# Shaping an antibody Fv against a TusA family sulfurtransferase

The target was a TusA family sulfurtransferase from Maribrevibacterium harenarium.

Target sequence: MVMLQTELEYDLLVDAREDRCPMPLLKAKLALAKCQPGQIICLMATDEGSLQDVPRYLDMVSHRLLEQAMVEDCCYFLIEKGVA

Starting antibody: VH: DVQLQESGPSLVKPSQTLSLTCSVTGDSVTSRGWSWIRKFPGNRLEYMGYVFKSGRLAYNPSLKSRISITRDTSKNQYYLDLNSVTTEDTATYYCANYGAEYWGQGTLVTVSA VL: DIVLTQSPATLSVTPGNSVSLSCRASQSISDALHWYQQKSHESPRLLIKAASIRMSGIPSRFSGSGSGTDFTLSINSVETEDFGMYFCQQLSLKPWTFGGGTKLEIK

Predicted structure:
């Protein structure tokens, strides 16, 4: 199945498909630090540890997970930069 | 099987507002994101702005506050308004879906006194 | 904004020969790059998405390669219908931007 990234509503793509824990989450944190509130990153990750860790981290911070989808063993996370 | 068709004036005077309509068939205007793209003389392409499926908007900063994109679900159309045009806004204007897989035919708009 | 630099600006070729068109990004865009063809008086046509994925209905003589900052569109055995403009476009950072284009013309 062809990747659907052109249908996703994001401001910045963060490619972590070849990374292992903790790098996907670290890349997401660094990208969000550069965003203004309301901007959306699309994190692409395949590492199983990171698929668990990203939602757990987001539950503890002001950023918001808008959507999560799995396509061909790649997980896409749409993350909105929160205030604070 | 999405089809897009631009309509609007081909000539606009400087300082006026350029208003274009995109008619969408084959899908609901609210079921996808959409964009406006223009091609200047000399073959330079520019994304002007986007309306997401959610209705959220994102505009190219290069257009500052001159641009407005809106939708009308009852007519299945979305619109471009570009305020305070100059001759440098002369271009062929395209509507397209958000990822630019489907394009309208394009409409040439000339800004001239 | 991410700048895409296409080279050469014009490429003259005899039909039957093969060519390569270059697109270079000012920063890494991973594989988030599309290639478009635009013939005179037509709308752009998406040829290749995600650097290397050929769209349905696009002849197999078109192929894309590259990742990061350096990308190539290859046309094996150019046909007369292939002449026109070719644009790359990045989808990594908004605003999404296009390259300046390469004109493919008959030699």

The site ran from an acidic loop, Gln5 to Asp11, through a strand bearing Leu12, Leu13 and Asp15, to Arg17. Other strands contributed residues including Ile40, Arg64 and Glu80.

Binder residues are marked VH or VL and numbered sequentially along each chain; unmarked residues are the target's. Each design was built on and compared with the template, the best design so far. All structures and outcomes were predicted, not measured.

## Design 1

VH F52L+Y98F and VL S30K+L93I altered contacts across the site. VH Phe52 had rested on Glu9, VH Tyr98 had hydrogen-bonded to the Leu8 backbone, VL Ser30 had bonded to Asp15, and VL Leu93 had touched Leu12. The modelled interface deteriorated sharply. No reliable pose emerged, leaving the cause unclear.

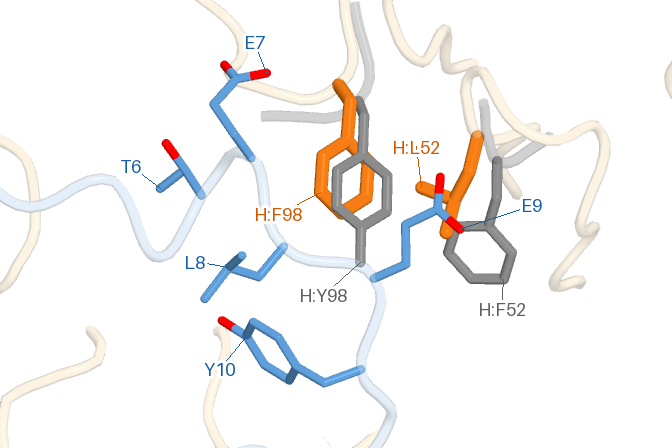
VH Y98F+F52L overlaid on the template's pose near Thr6 to Tyr10, with old side chains gray, new ones orange and target residues blue. Dashes in these pictures mark polar contacts in a single prediction; a bond that most other predictions lack is treated as absent in the text.

## Design 2

VH Y98F+E101Q, in CDR-H3, changed the tyrosine bonded to Leu8 and a glutamate with no stable contact. The pair was predicted to weaken binding. VH Phe98 lay against Glu9 and VH Gln101 bonded to Thr6, perhaps too little to repay losing the Leu8 bond and VH Arg56's salt bridge to Glu9.

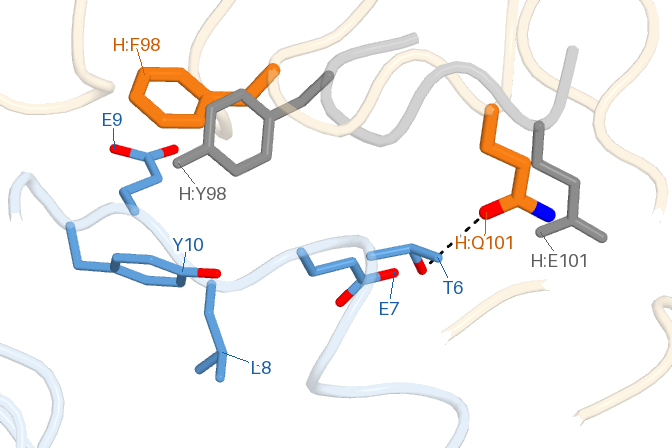
VH Y98F+E101Q beside Thr6 to Tyr10.

## Design 3

VL S30A+S92E replaced serines that had bonded to Asp15 and the Leu13 backbone, respectively. This was expected to hurt greatly. VL Glu92 kept the backbone bond, but VL Ala30 touched Asp15 without bonding. The missing hydroxyl, or added negative charge near an acidic site, may have been responsible.

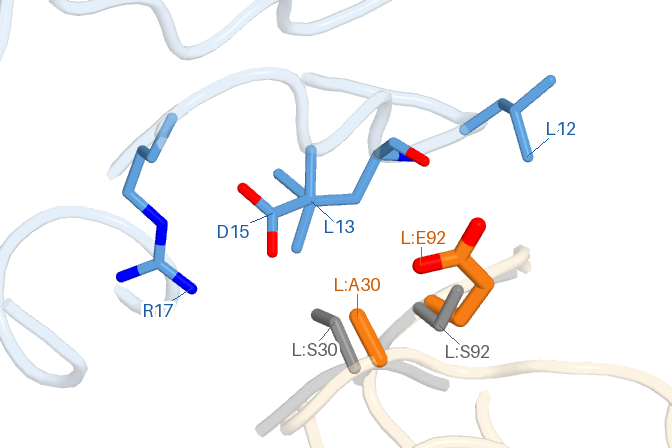
VL S92E+S30A with Leu12, Leu13, Asp15 and Arg17.

## Design 4

VH K53R+Y98F+G99Q came with VL L93M. VH Lys53 and VH Gly99 had only grazed Glu9 and Thr6, while VH Tyr98 had bonded to Leu8 and VL Leu93 had met Leu12. The combination was predicted to strengthen binding and became the template.

In a shifted pose, VH Arg53 formed a salt bridge with Glu9 and bonded to the Glu7 backbone. VH Gln99 bonded to the Gln5 and Leu8 backbones, possibly replacing the tyrosine's hold. VH Phe98 met Glu9, VH Phe52 gained Tyr10 and Ile40, and VL Met93 stayed on Leu12. No single swap could be credited.

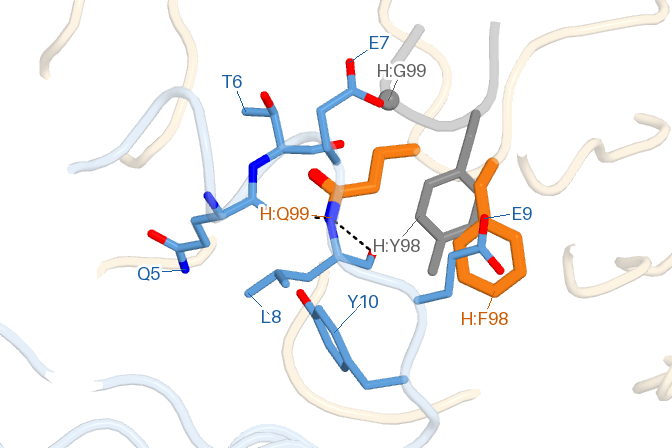
VH Y98F+G99Q along Gln5 to Tyr10.

## Design 5

VH R32K+F98L joined VL D31P+A32G. VH Arg32 and VL Asp31 had formed salt bridges with Glu7 and Arg17; VH Phe98 had touched Glu9, and VL Ala32 had brushed Leu13. Predicted binding weakened. Both bridges gave way to simple packing, and VH Phe52 left Tyr10 and Ile40, all plausible costs.

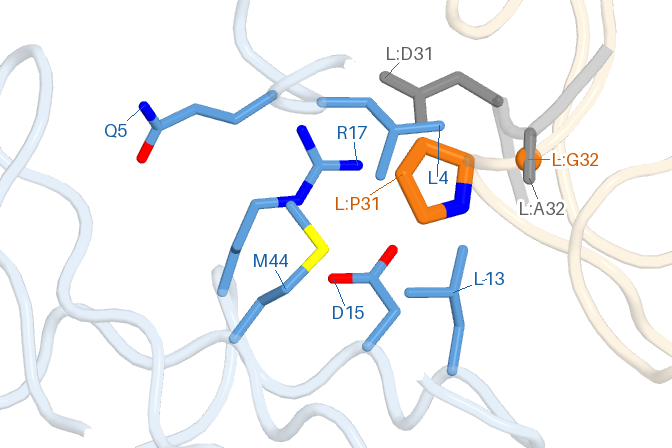
VL D31P+A32G near Leu13, Asp15, Arg17 and Met44.

## Design 6

VH G33S+R53F+A58I accompanied VL L91Q. VH Gly33 and VH Arg53 had held Glu9, VH Ala58 had skimmed Asp11, and VL Leu91's backbone had bonded to Tyr10. The swaps were expected to hurt severely, and the antibody could not be placed reliably. Losing arginine's charge beside Glu9 was one possible cause.

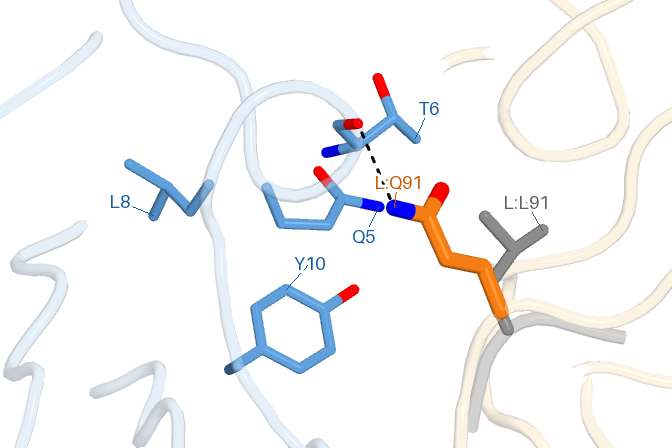
VL L91Q with Gln5, Thr6, Leu8 and Tyr10.

## Design 7

VH R53K+F98Y+Q99G restored the starting VH at positions contacting Gln5 to Glu9, while VL W96F shrank a ring lying on Tyr10. Predicted binding was essentially unchanged, and the template stayed. VH Tyr98 regained its Leu8 bond and VL Phe96 still met Tyr10. Either the VH arrangements were comparable, or the smaller ring offset a loss.

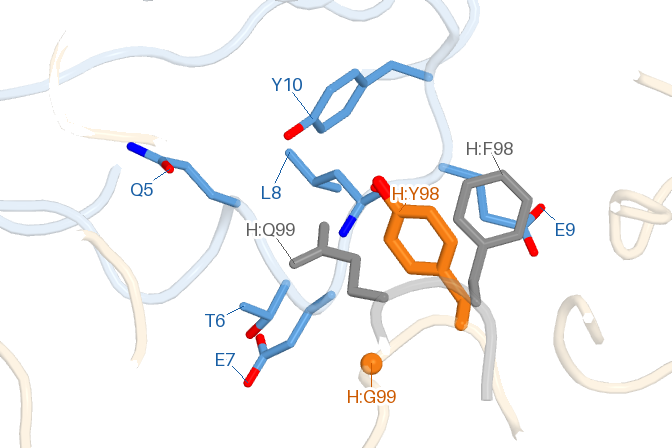
VH F98Y+Q99G along Gln5 to Tyr10.

## Design 8

VL K94V+W96F changed CDR-L3, where the lysine had held Asp11 by a salt bridge and a backbone bond, and the tryptophan had touched Tyr10. The modelled interface improved, and both swaps were carried forward. VL Val94 kept the backbone bond and VL Phe96 kept Tyr10, so that bridge appeared dispensable. Valine's preference for an extended backbone may have helped, though the contacts did not explain the gain.

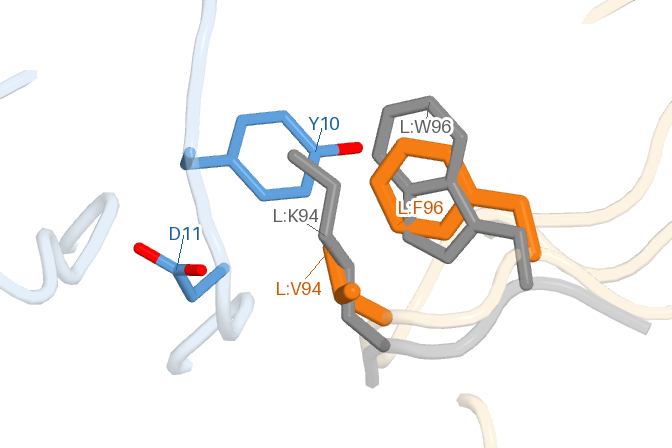
VL K94V+W96F against Tyr10 and Asp11.

## Design 9

VL L91E+F96Y put polar groups at positions that had both contacted Tyr10. This was predicted to weaken binding. VL Glu91 kept its backbone bond, while VL Tyr96 traded packing for a bond to the Tyr10 backbone. Lost ring contact or a partly buried carboxylate could have been the cost.

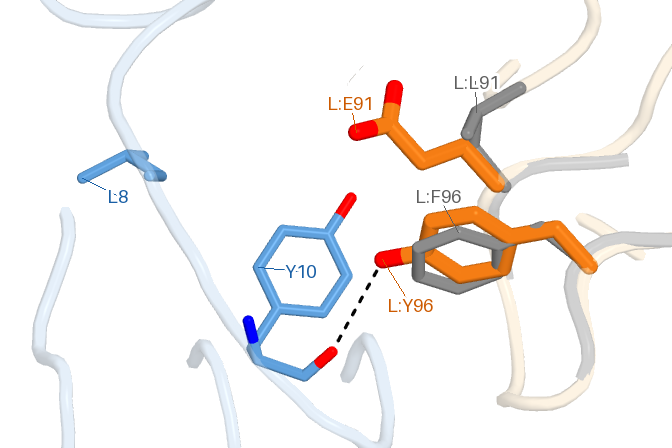
VL L91E+F96Y near Leu8 and Tyr10.

## Design 10

VH F52K+F98L+Y102V came with VL A32K. Both phenylalanines had touched Glu9, with VH Phe52 also covering Tyr10 and Ile40. VH Tyr102 had lacked stable contact, and VL Ala32 had grazed Leu13. The modelled interface deteriorated badly. VH Lys52 took over an Asp11 salt bridge from VH Arg56 but lost Tyr10, and VL Lys32 lay against nonpolar Leu13. Charge probably substituted poorly for aromatic surface.

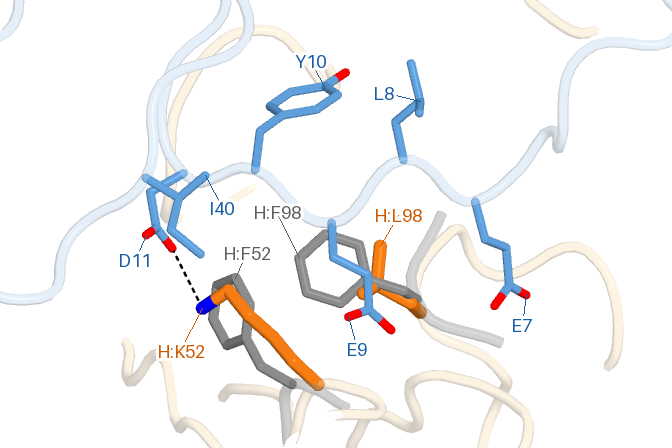
VH F52K+F98L with Glu7 to Asp11 and Ile40.

## Design 11

VH S31N+A58R joined VL L91Y+S92H. Neither VH position had made a lasting contact, while the VL pair had bonded through their backbones to Tyr10 and Leu13. The set was expected to help and became the template.

VH Arg58 formed a salt bridge with Asp11 and bonded to the Gly38 backbone, while VH Arg56 moved from those partners to Ile40 and Glu80. VL Tyr91 and VL His92 kept their backbone bonds and added packing against Leu13 and Leu12. The broader coverage likely contributed, though no swap was tested alone.

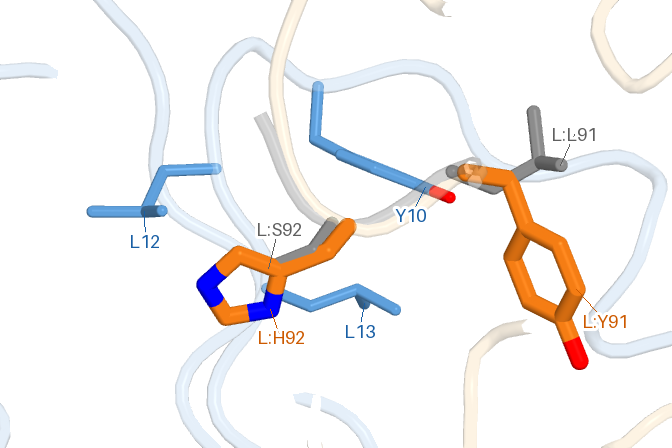
VL S92H+L91Y beside Tyr10, Leu12 and Leu13.

## Design 12

VH R56N and VL D31N neutralized residues paired with Glu80 and Arg17. Predicted binding held about level, so the template remained. VH Asn56 lost contact, while VL Asn31 hydrogen-bonded to Arg17. The old residues had also sat near like charges, Arg64 and Asp15, so lost attraction and relieved repulsion may have cancelled.

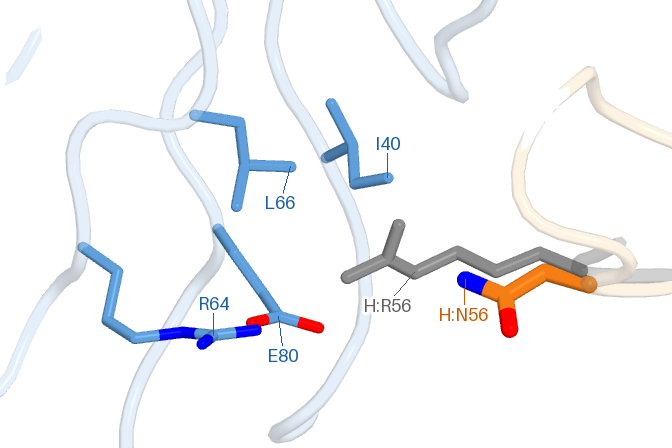
VH R56N with Ile40, Arg64, Leu66 and Glu80.

## Design 13

VH F52H+N97Q+F98R and VL M93R replaced the rings on Glu9 and Tyr10, an asparagine grazing Thr6, and the methionine on Leu12. They were predicted to weaken binding greatly. The pose moved, VH His52 kept only Glu9, VH Arg98 scarcely reached Thr6, and bonds to Glu7 and Glu9 vanished. The rings had probably helped seat the loop.

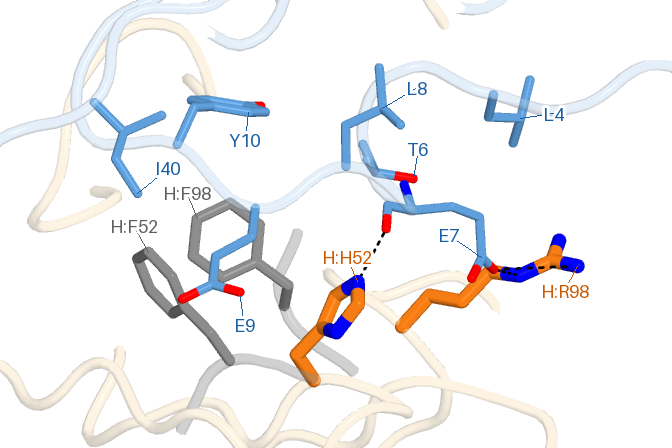
VH F52H+F98R near Thr6 to Tyr10 and Ile40.

## Design 14

VH F52Y+F98I changed the same rings, while VL D31Y+F96Y altered partners of Arg17 and Tyr10. The modelled interface deteriorated. VH Tyr52 lost Tyr10 and Ile40, VH Ile98 only brushed Glu7, and VL Tyr31 bonded to Glu18 instead of Arg17. New hydrogen bonds apparently did not repay these losses.

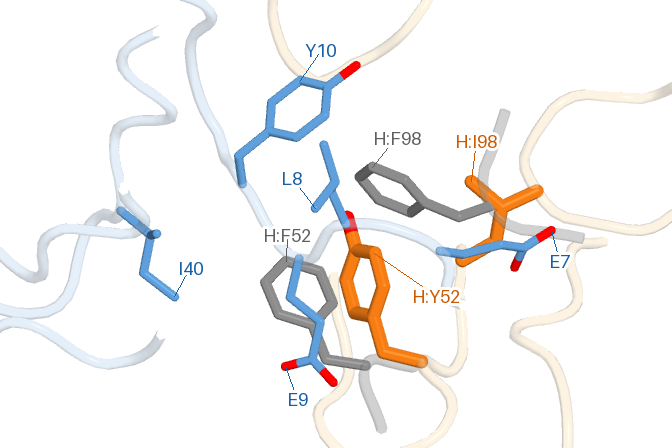
VH F52Y+F98I with Glu7 to Tyr10 and Ile40.

## Design 15

VH R56Y+F98H replaced the arginine at Ile40 and Glu80 and the phenylalanine on Glu9 and Tyr10. The pair was expected to hurt. VH Tyr56 kept only Ile40, and VH His98 only Glu9. Since design 12 had tolerated losing that arginine, the smaller, more polar histidine was the likelier cause.

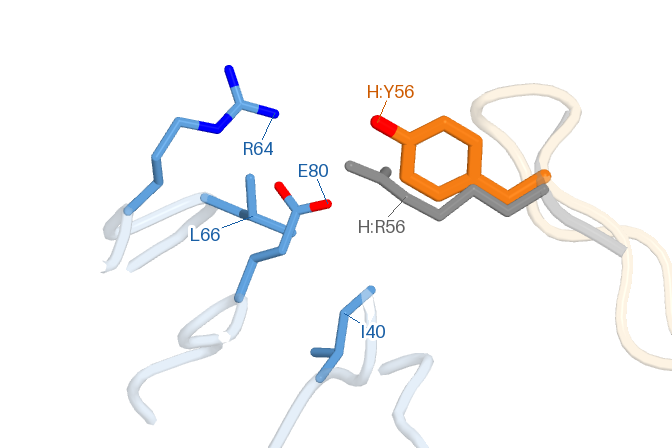
VH R56Y near Ile40, Arg64, Leu66 and Glu80.

## Design 16

VH R58L and VL V94Y changed residues that had both pressed against Asp11. Predicted binding weakened sharply. VH Leu58 hardly reached Asp11, and VL Tyr94 kept only its backbone bond. VH Arg56 returned to pair with Asp11, suggesting that close fit mattered there as well as charge.

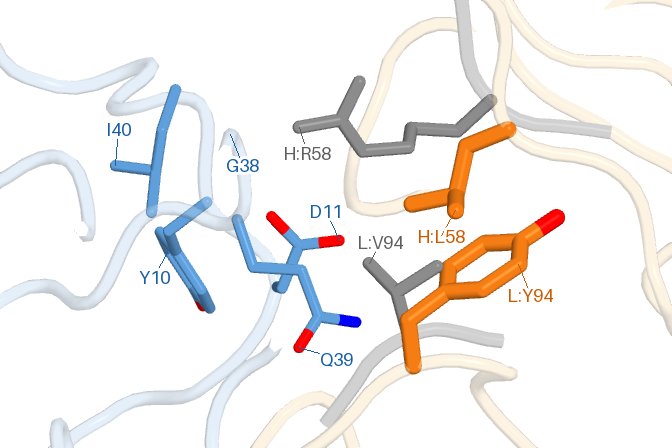
VH R58L and VL V94Y with Tyr10, Asp11 and Gly38 to Ile40.

## What the predictions favored

Design 11 was the best overall, with a confidently modelled interface and far stronger predicted binding than the start. It carried VH S31N+K53R+A58R+Y98F+G99Q and VL L91Y+S92H+L93M+K94V+W96F.

Final antibody: VH: DVQLQESGPSLVKPSQTLSLTCSVTGDSVTNRGWSWIRKFPGNRLEYMGYVFRSGRLRYNPSLKSRISITRDTSKNQYYLDLNSVTTEDTATYYCANFQAEYWGQGTLVTVSA VL: DIVLTQSPATLSVTPGNSVSLSCRASQSISDALHWYQQKSHESPRLLIKAASIRMSGIPSRFSGSGSGTDFTLSINSVETEDFGMYFCQQYHMVPFTFGGGTKLEIK

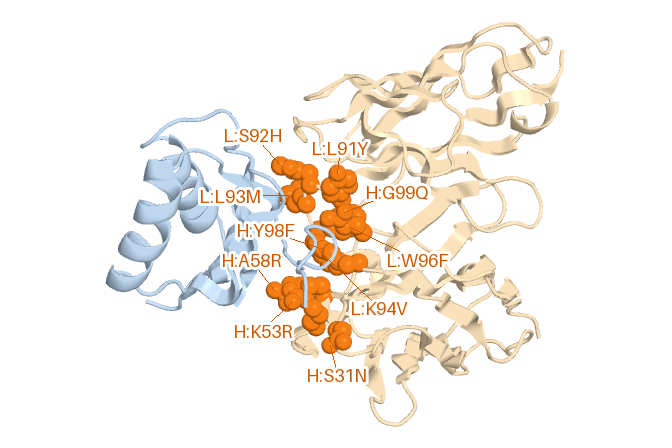
The final complex, with the target pale blue, the binder pale orange and side chains differing from the start as orange spheres.

Most swaps were tested only in groups, so these preferences remained inferences. The predictions favored arginines at VH 32, 53 and 58, facing Glu7, Glu9 and Asp11, and phenylalanines at VH 52, VH 98 and VL 96 around Tyr10. VH Phe98 fared best in company that included VH Arg53 and VH Gln99.

They also favored CDR-L3 backbone bonds to Tyr10, Asp11 and Leu13, with uncharged side chains at VL 91 to 93 covering the target's leucines and a compact valine at VL 94. VL Ser30 supplied a hydroxyl for Asp15, whereas the charges at VH 56 and VL 31 seemed optional.

Designs fared worse when they put glutamate at VL 91 or 92, gave up the phenylalanines for charged or aliphatic residues, or loosened the packing around Asp11.